Designing a nanobody against an Arthrobacter DUF2695 protein

The target is a DUF2695 domain-containing protein from Arthrobacter. The site is mostly helical, with nonpolar side chains exposed among polar and charged ones.

Target sequence: MDDQQVPDIEGQLRLLSDQLTLPKPGECLLCYTYRMLEFGCNGLIWARHYRDLMAPRATGLEARLAAKGGYCDCEIFANGYEPNADLWDPGGYCAEHQPDPLPPCQQVRRGSTQPCRLWRPRWRPPGGRVYRWW

Starting nanobody: QVQLVESGGRLVQTGGSLRLSCAASGDISSNYLPGWFRQAPGKEREFVAAIGGRGGSTYYADSVAGRFTISRDNAKNTVALQMNSLKPEDTAIYYCAAFKFLPHSIEKSYWGQGTQVTVSS

Backbone model:
């Protein structure tokens, strides 16, 4: 016997959240986290959510991301990683058009927190972001 | 905090079009997912449409897909719902909303007061 009533608005929102925020099969950490930025950035909540569901043994994830300047989900991309320009070009649009969408994830092995080939580590000088130095 | 104010609801005929607007006052950060819900007489409130914080991704209920378009103007801090090919079944109070999603939950939500849309035969 179902002890719950037909879902109210809060229940509908939880179902929507689950449908929109689960990692896809084979999706890498960075493709997932990039998609989740549509829902905001608050610490590493999306990167940790990925780890908890897809790679629970990766207990050093936060330290590895912080070593690349990724203290929150958006900093992973601002400081740590960039699109692999050999495979896609998110700057191939004019300022008046929507940015190019992320291509389908090229997938990773189960349990991996490595990025797929769509991403590469950024090189950046010590001391942070280039534009803030000036 | 955030306040949301809807506008644009009115009486229209079947097959007509209508554009709803939602003005936000306060700080809507990229952490909130704005969207629209509706409640028809005698029914529970239901999801209509939502748009991502960066404005790239849109989400629609099956009953409105292809007829309604959600859009966002970050400079004006507004969200709009363009409703085309309206049917009597679209008659409802339409609510603007903004949600902060967490894994498996909603941390915070804000709701407008609603605007009435009536679609006559």
């Amino acid at each position: 016997m179902d002890d719950q009533q037909v879902p109210d608005i809060e229940g509908q929102l939880r179902l929507l959240s689950d449908q929109l925020t689960l990692p896809k099969p084979g999706e890498c950490l960075l493709c997932y986290t990039y998609r989740m930025l549509e829902f905001g950035c608050n610490g590493l909540i999306w990167a940790r959510h990925y780890r908890d569901l897809m790679a629970p043994r990766a207990t050093g994830l936060e330290a590895r991301l912080a070593a690349k300047g990724g203290y929150c989900d958006c900093e992973i991309f601002a400081n740590g990683y960039e699109p692999n320009a050999d495979l896609w070009d998110p700057g191939g649009y004019c300022a008046e058009h929507q940015p190019d969408p992320l291509p389908p994830c090229q997938q990773v092995r189960r349990g991996s927190t490595q990025p797929c080939r769509l991403w590469r580590p950024r090189w950046r000088p010590p001391g942070g972001r280039v534009y803030r130095w000036w | 905090q955030v306040q949301l104010v809807e506008s644009g609801g009115r009486l229209v005929q079947t097959g007509g079009s209508l554009r709803l607007s939602c003005a936000a006052s306060g700080d809507i950060s990229s952490n909130y997912l704005p969207g629209w819900f509706r409640q028809a007489p005698g029914k529970e409130r239901e999801f209509v449409a939502a748009i991502g914080g960066r404005g790239g991704s849109t989400y629609y209920a099956d009953s409105v897909a292809g007829r309604f378009t959600i859009s966002r103007d970050n400079a004006k801090n507004t969200v709009a719902l363009q409703m085309n090919s309206l049917k009597p079944e679209d008659t409802a109070i339409y609510y603007c909303a903004a949600f902060k999603f967490l894994p498996h939950s909603i941390e915070k939500s804000y709701w407008g007061q609603g605007t009435q849309v009536t679609v006559s035969s």

All structures and outcomes here are computed rather than measured, and real binding may differ. Residues are numbered sequentially along each chain, not by an antibody scheme.

At the start, the nanobody's framework lies against target Ile9, Leu13 and Leu16. Its CDR1 and CDR2 loops meet the target around Glu38 and Phe39, while CDR3 reaches from target Leu13 to Trp46 and His49. Every swap is made in the nanobody, on the best design so far, called the current lead.

Would G52A and I106E be expected to make the nanobody bind less well, given that Gly52 in CDR2 grazes target Glu38 and Ile106 in CDR3 rests on target Leu13? Yes, weaker binding is predicted, and the starting design remains the current lead. No reliable pose emerges, so there are no new contacts to inspect. A charge beside the target's leucine is a plausible cost, but neither swap is tested alone.

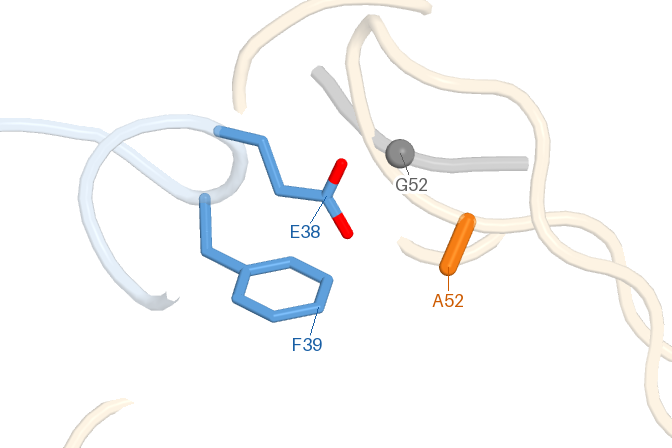
G52A near target Glu38 and Phe39, with the old side chain gray, the new one orange and target residues blue. Each close-up shows one of several predicted models, with close polar atoms joined by dashes; the description keeps to bonds found in a majority of the models.

In CDR3, Phe101 lies against target Leu16, Ser17, Leu20 and Phe39, and Pro103 against target Trp46 and His49. Does the F101L and P103S variant hold on as well? Yes, about as well in the prediction, so the current lead stays. Leu101 meets target Ser17, Thr21, Phe39 and Trp46, while Ser103 finds no lasting partner. Gains and losses may cancel.

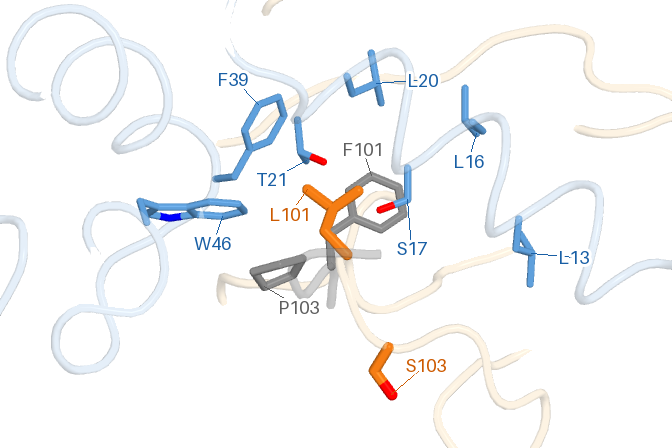
F101L and P103S with target Ser17, Thr21, Phe39 and Trp46.

Which way does computed affinity move with R54Y and I106T, which replace a CDR2 arginine touching target Leu37 and the isoleucine on target Leu13? Downward, by prediction, and both swaps are dropped. Tyr54 reaches target Gln98, but Thr106 makes no steady contact, and CDR3 loses hydrogen bonds to target Ser17 and Asp18. The smaller, more polar threonine may anchor the loop poorly.

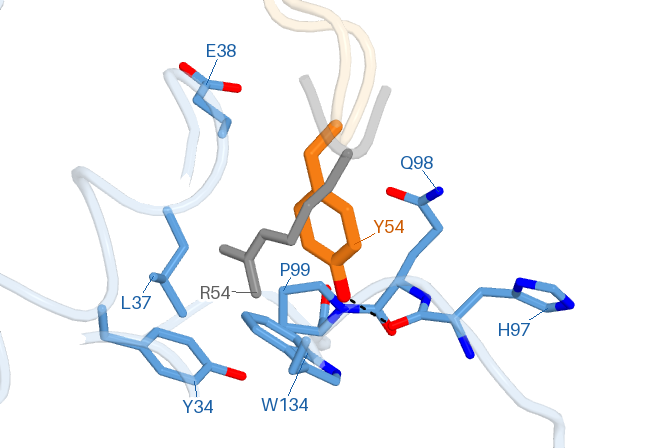
R54Y among target Leu37, Glu38 and Gln98.

Gly56 in CDR2 only brushes target Glu38, as Ser105 in CDR3 does target Ser17. True or false: the G56Y and S105R variant is expected to bind less tightly? False; it is predicted to bind more tightly and becomes the current lead. Tyr56 lies against target Glu38 and Pro99, with a backbone hydrogen bond to the glutamate, while Arg105 remains peripheral. The added aromatic surface seems the likelier help, despite lost CDR3 hydrogen bonds.

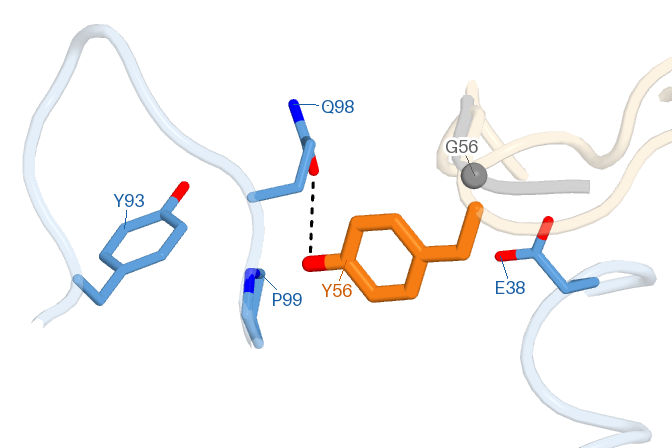
G56Y beside target Glu38 and Pro99.

Arg54 now contacts target Tyr34 and Leu37 and forms a salt bridge with target Glu38, while Lys108 in CDR3 has no steady partner. Could R54S and K108V weaken the interaction? Unlikely; they are expected to strengthen it, and both are kept. Ser54 hydrogen-bonds to target Glu38, Val108 skims target Leu13, and the backbone of binder Leu102 regains its bond to target Ser17. Shedding long, charged side chains may let the loops settle better.

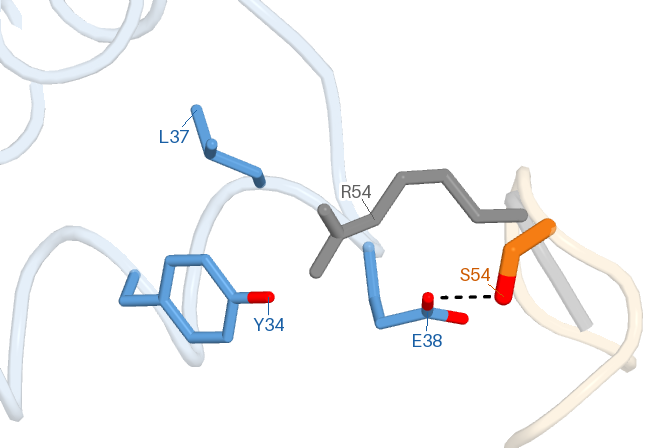
R54S with target Tyr34, Leu37 and Glu38.

Pro34 in CDR1 has no stable contact, Gly52 grazes target Glu38, Phe101 sits among target Leu20, Phe39 and their neighbours, and His104 in CDR3 bonds to target Asp18 and touches target His49. Does combining P34M, G52I, F101L and H104Y weaken modelled binding? No, it strengthens predicted binding, and all four carry forward. Ile52 covers target Glu38 and Phe39, while Tyr104 lies against target Arg14 and His49 and makes backbone hydrogen bonds to target Arg14 and Ser17. Leu101 keeps most of the phenylalanine's contacts, and Met34 makes none. Fuller packing at 52 and 104 may explain the gain, though no swap is isolated.

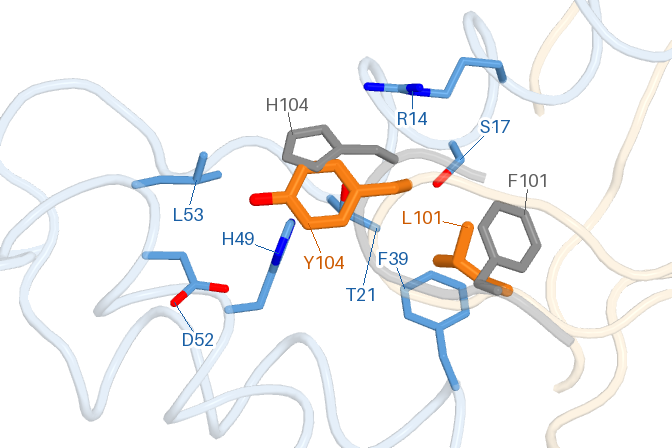
F101L and H104Y with target Arg14, Ser17, Phe39 and His49.

Would the L33V and G53A variant be expected to bind less well, given that Leu33 in CDR1 leans on target Phe39 and Gly53 in CDR2 now lacks a steady contact? Yes, weaker binding is predicted, so the current lead stands. Val33 still touches target Phe39 and the Ala53 backbone bonds to target Glu38, but binder Leu101 loses target Ser17 and Trp46. The shorter valine may support CDR3 less well.

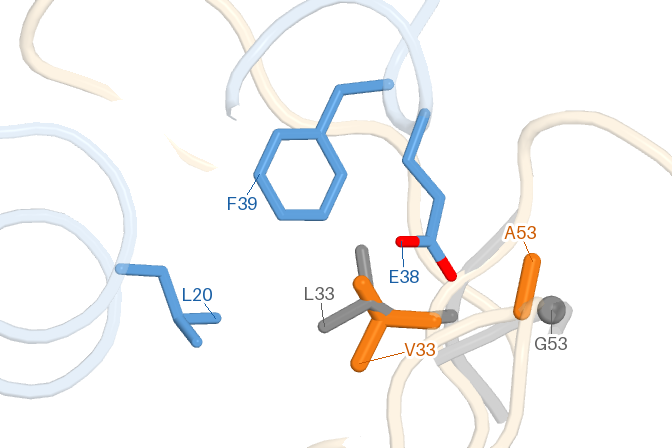
L33V and G53A near target Leu20, Glu38 and Phe39.

Gly53 and Ser57 in CDR2 have no lasting partners, and Phe99 in CDR3 scarcely reaches target Leu16. Does the G53A, S57E and F99L variant hold on as well? Yes, and even better in the prediction, making it the current lead. The Ala53 backbone bonds to target Glu38, and the framework gains contacts with target Ile9 and Gln12. Glu57 and Leu99 make no steady contact, so any help from them is probably indirect. G53A's presence here also casts suspicion on L33V in the previous variant.

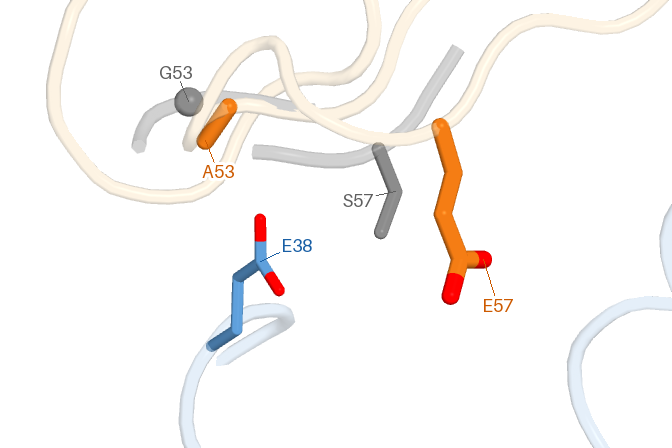
G53A and S57E with target Glu38.

Leu101 nestles among target Ser17, Leu20, Thr21, Phe39 and Trp46, Pro103 rests on target Trp46 and His49, and Val108 skims target Leu13. Which way does computed affinity move with L101I, P103E and V108S? Sharply downward, by prediction, and none is kept. The pose shifts, Ile101 loses target Ser17 and Trp46, Glu103 merely brushes target Ile45, and Ser108 sits free. Isoleucine's branching may fit poorly, and glutamate is probably a poor substitute for proline against aromatic rings.

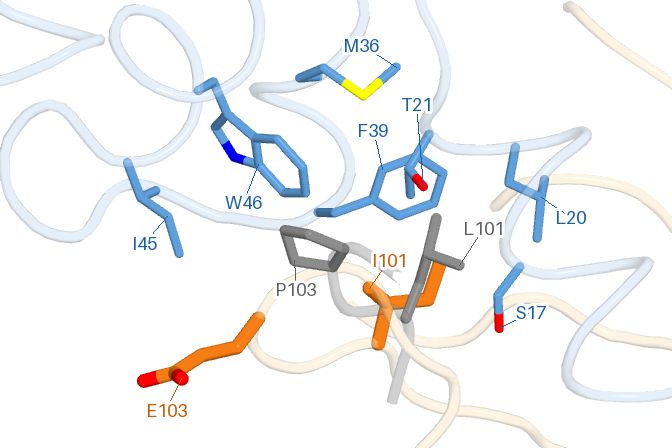
L101I and P103E with target Leu20, Phe39, Ile45 and Trp46.

The backbones of Leu102 and Arg105 bond to target Ser17, Pro103 meets target Trp46 and His49, and Ile106 covers target Leu13, Leu16 and Ser17. True or false: the L102G, P103V, R105F and I106P variant is predicted to bind less tightly? True, far less tightly as modelled, and it is discarded. Val103 keeps the proline's partners, but Gly102 and Phe105 lack those hydrogen bonds, and Pro106 trades the target leucines for target Arg14. Adding glycine and relocating proline probably reshapes the loop.

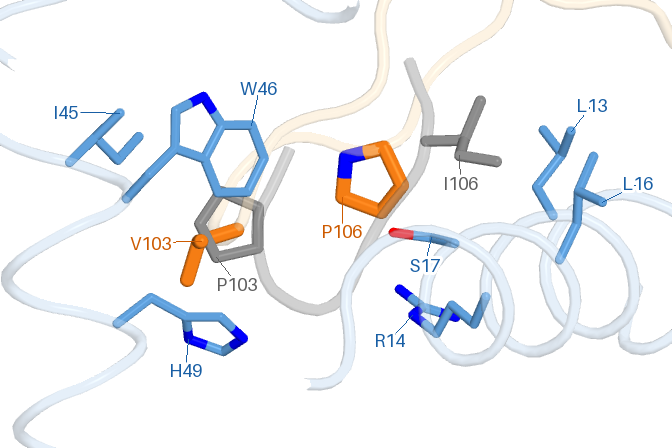
P103V and I106P with target Leu13, Arg14, Ser17, Trp46 and His49.

Asn31 in CDR1 bonds to the backbone of target Glu38 and touches target Phe39 and Gly40. Leu101 spans target Ser17 to Trp46, and Tyr104 engages target Ser17 and His49. Could N31K, L101F and Y104D weaken the interaction? Yes, a large loss is expected, leaving the current lead in place. Lys31 disengages, Phe101 loses target Ser17, Asp104 hardly reaches it, and binder Pro103 leaves both target rings. Since earlier leads carry Phe101, the new charges are the likelier culprits, perhaps especially aspartate near target Asp18.

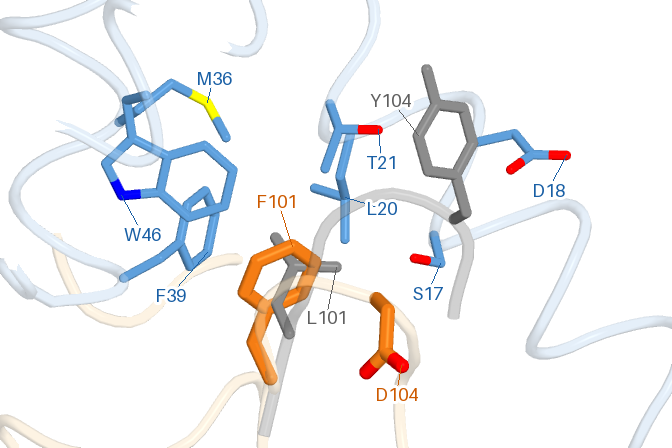
L101F and Y104D with target Ser17, Asp18, Phe39 and Trp46.

Ala50 in CDR2 grazes target Leu16, Leu102 and Tyr104 bond to target Ser17, and Ile106 lies on target Leu13 and Leu16. Would the A50I, L102Y, Y104L and I106L variant be expected to bind less well than the current lead? Yes, weaker binding is predicted, and the swaps are dropped. Ile50 adds little, Leu104 meets target Thr21, Trp46 and His49, and Leu106 gains target Leu20 and a backbone bond to target Ser17. However, Tyr102 and Leu104 lack the bonds to that serine, and binder Pro103 leaves target Trp46, which may outweigh the gains.

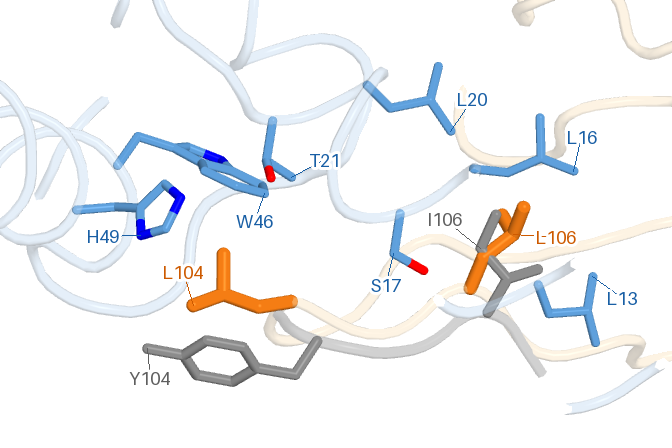
Y104L and I106L near target Ser17, Leu20, Trp46 and His49, with the old binder laid onto the new pose.

Asn31 contacts target Glu38 through Gly40, and Ser54 hydrogen-bonds to target Glu38. Does the N31S and S54H variant hold on as well? Yes, predicted binding is about equal, and the current lead is retained. Ser31 touches target Phe39 and His54 lies against target Glu38, without the former hydrogen bonds. Those bonds therefore appear replaceable.

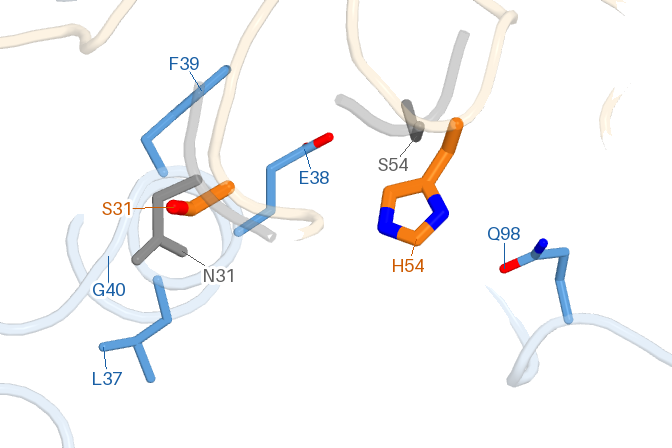
N31S and S54H around target Glu38, Phe39 and Gly40.

Leu33 touches target Phe39, Ile52 covers target Glu38 and Phe39, Tyr56 now has no steady partner, and Leu102 bonds to target Ser17. Which way, if any, does computed affinity move with L33V, I52T, Y56R and L102K? Steeply downward, by prediction, so none carries forward. Val33 adds target Leu20, Thr52 loses target Glu38, and Arg56 sits free. Binder Lys102 and Tyr104 both lack their bonds to target Ser17. Smaller side chains around target Phe39 and a loosened CDR3 may share the blame.

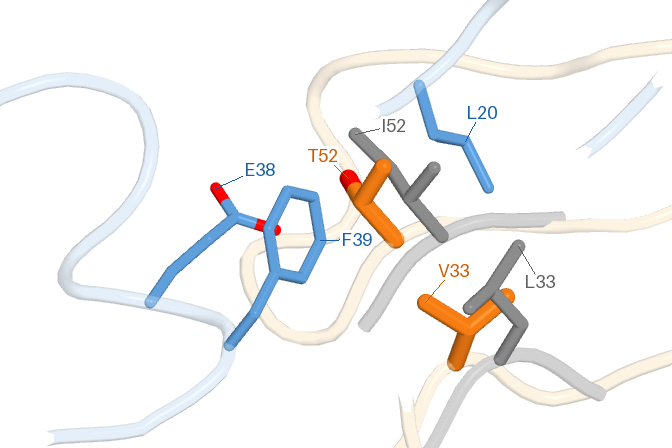
I52T and L33V with target Leu20, Glu38 and Phe39.

In CDR2, Ile52 meets target Glu38 and Phe39, and Tyr59 target Leu16 and Leu20. In CDR3, Tyr104 engages target Ser17 and His49, and Ile106 target Leu13, Leu16 and Ser17. True or false: the I52T, Y59H, Y104F and I106L variant is expected to bind less tightly? True, as modelled, and it is set aside. Phe104 and Leu106 broaden their contacts, and binder Glu57 forms salt bridges with target Lys24 and Arg35. Yet Thr52 loses target Glu38, and binder His59 and Leu101 both lose target Leu20. The new contacts apparently fail to repay the disturbed central packing.

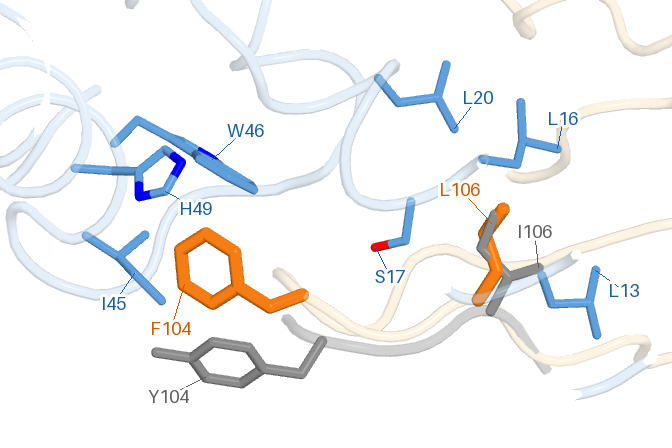
Y104F and I106L near target Leu13, Leu20, Trp46 and His49, with the old binder laid onto the new pose.

Which design is best overall? It is the one carrying P34M, G52I, G53A, R54S, G56Y, S57E, F99L, F101L, H104Y, S105R and K108V. It is predicted to bind far better than the start, with a confidently modelled interface.

Final sequence: QVQLVESGGRLVQTGGSLRLSCAASGDISSNYLMGWFRQAPGKEREFVAAIIASGYETYYADSVAGRFTISRDNAKNTVALQMNSLKPEDTAIYYCAALKLLPYRIEVSYWGQGTQVTVSS

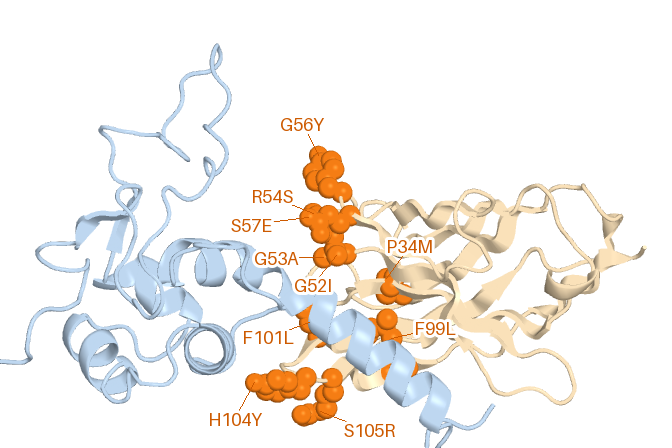
The final complex, with the target pale blue, the binder pale orange and side chains that differ from the start as orange spheres.

What does this target want from a binder? The predictions favor nonpolar cover for target Ile9, Leu13, Leu16 and Leu20, supplied by binder Phe37, Phe47, Tyr59, Ile106 and Trp111. In CDR3 they favor leucine at 101 between target Phe39 and Trp46, proline at 103 and tyrosine at 104 against target His49, and a backbone that hydrogen-bonds to target Ser17. Around target Glu38 and Phe39, they favor hydrophobic Leu33 and Ile52 on the binder, followed by small Ala53 and Ser54, with some latitude at 31 and 54.

Because the swaps come in groups, the cautions are inferences. The predictions disfavor variants that put charges at binder positions 31, 102, 103, 104 or 106, shorten Leu33 or Ile52, or rearrange CDR3 with glycine and proline. Keeping that loop seated on target Ser17, Trp46 and His49 appears to matter more than adding contacts elsewhere.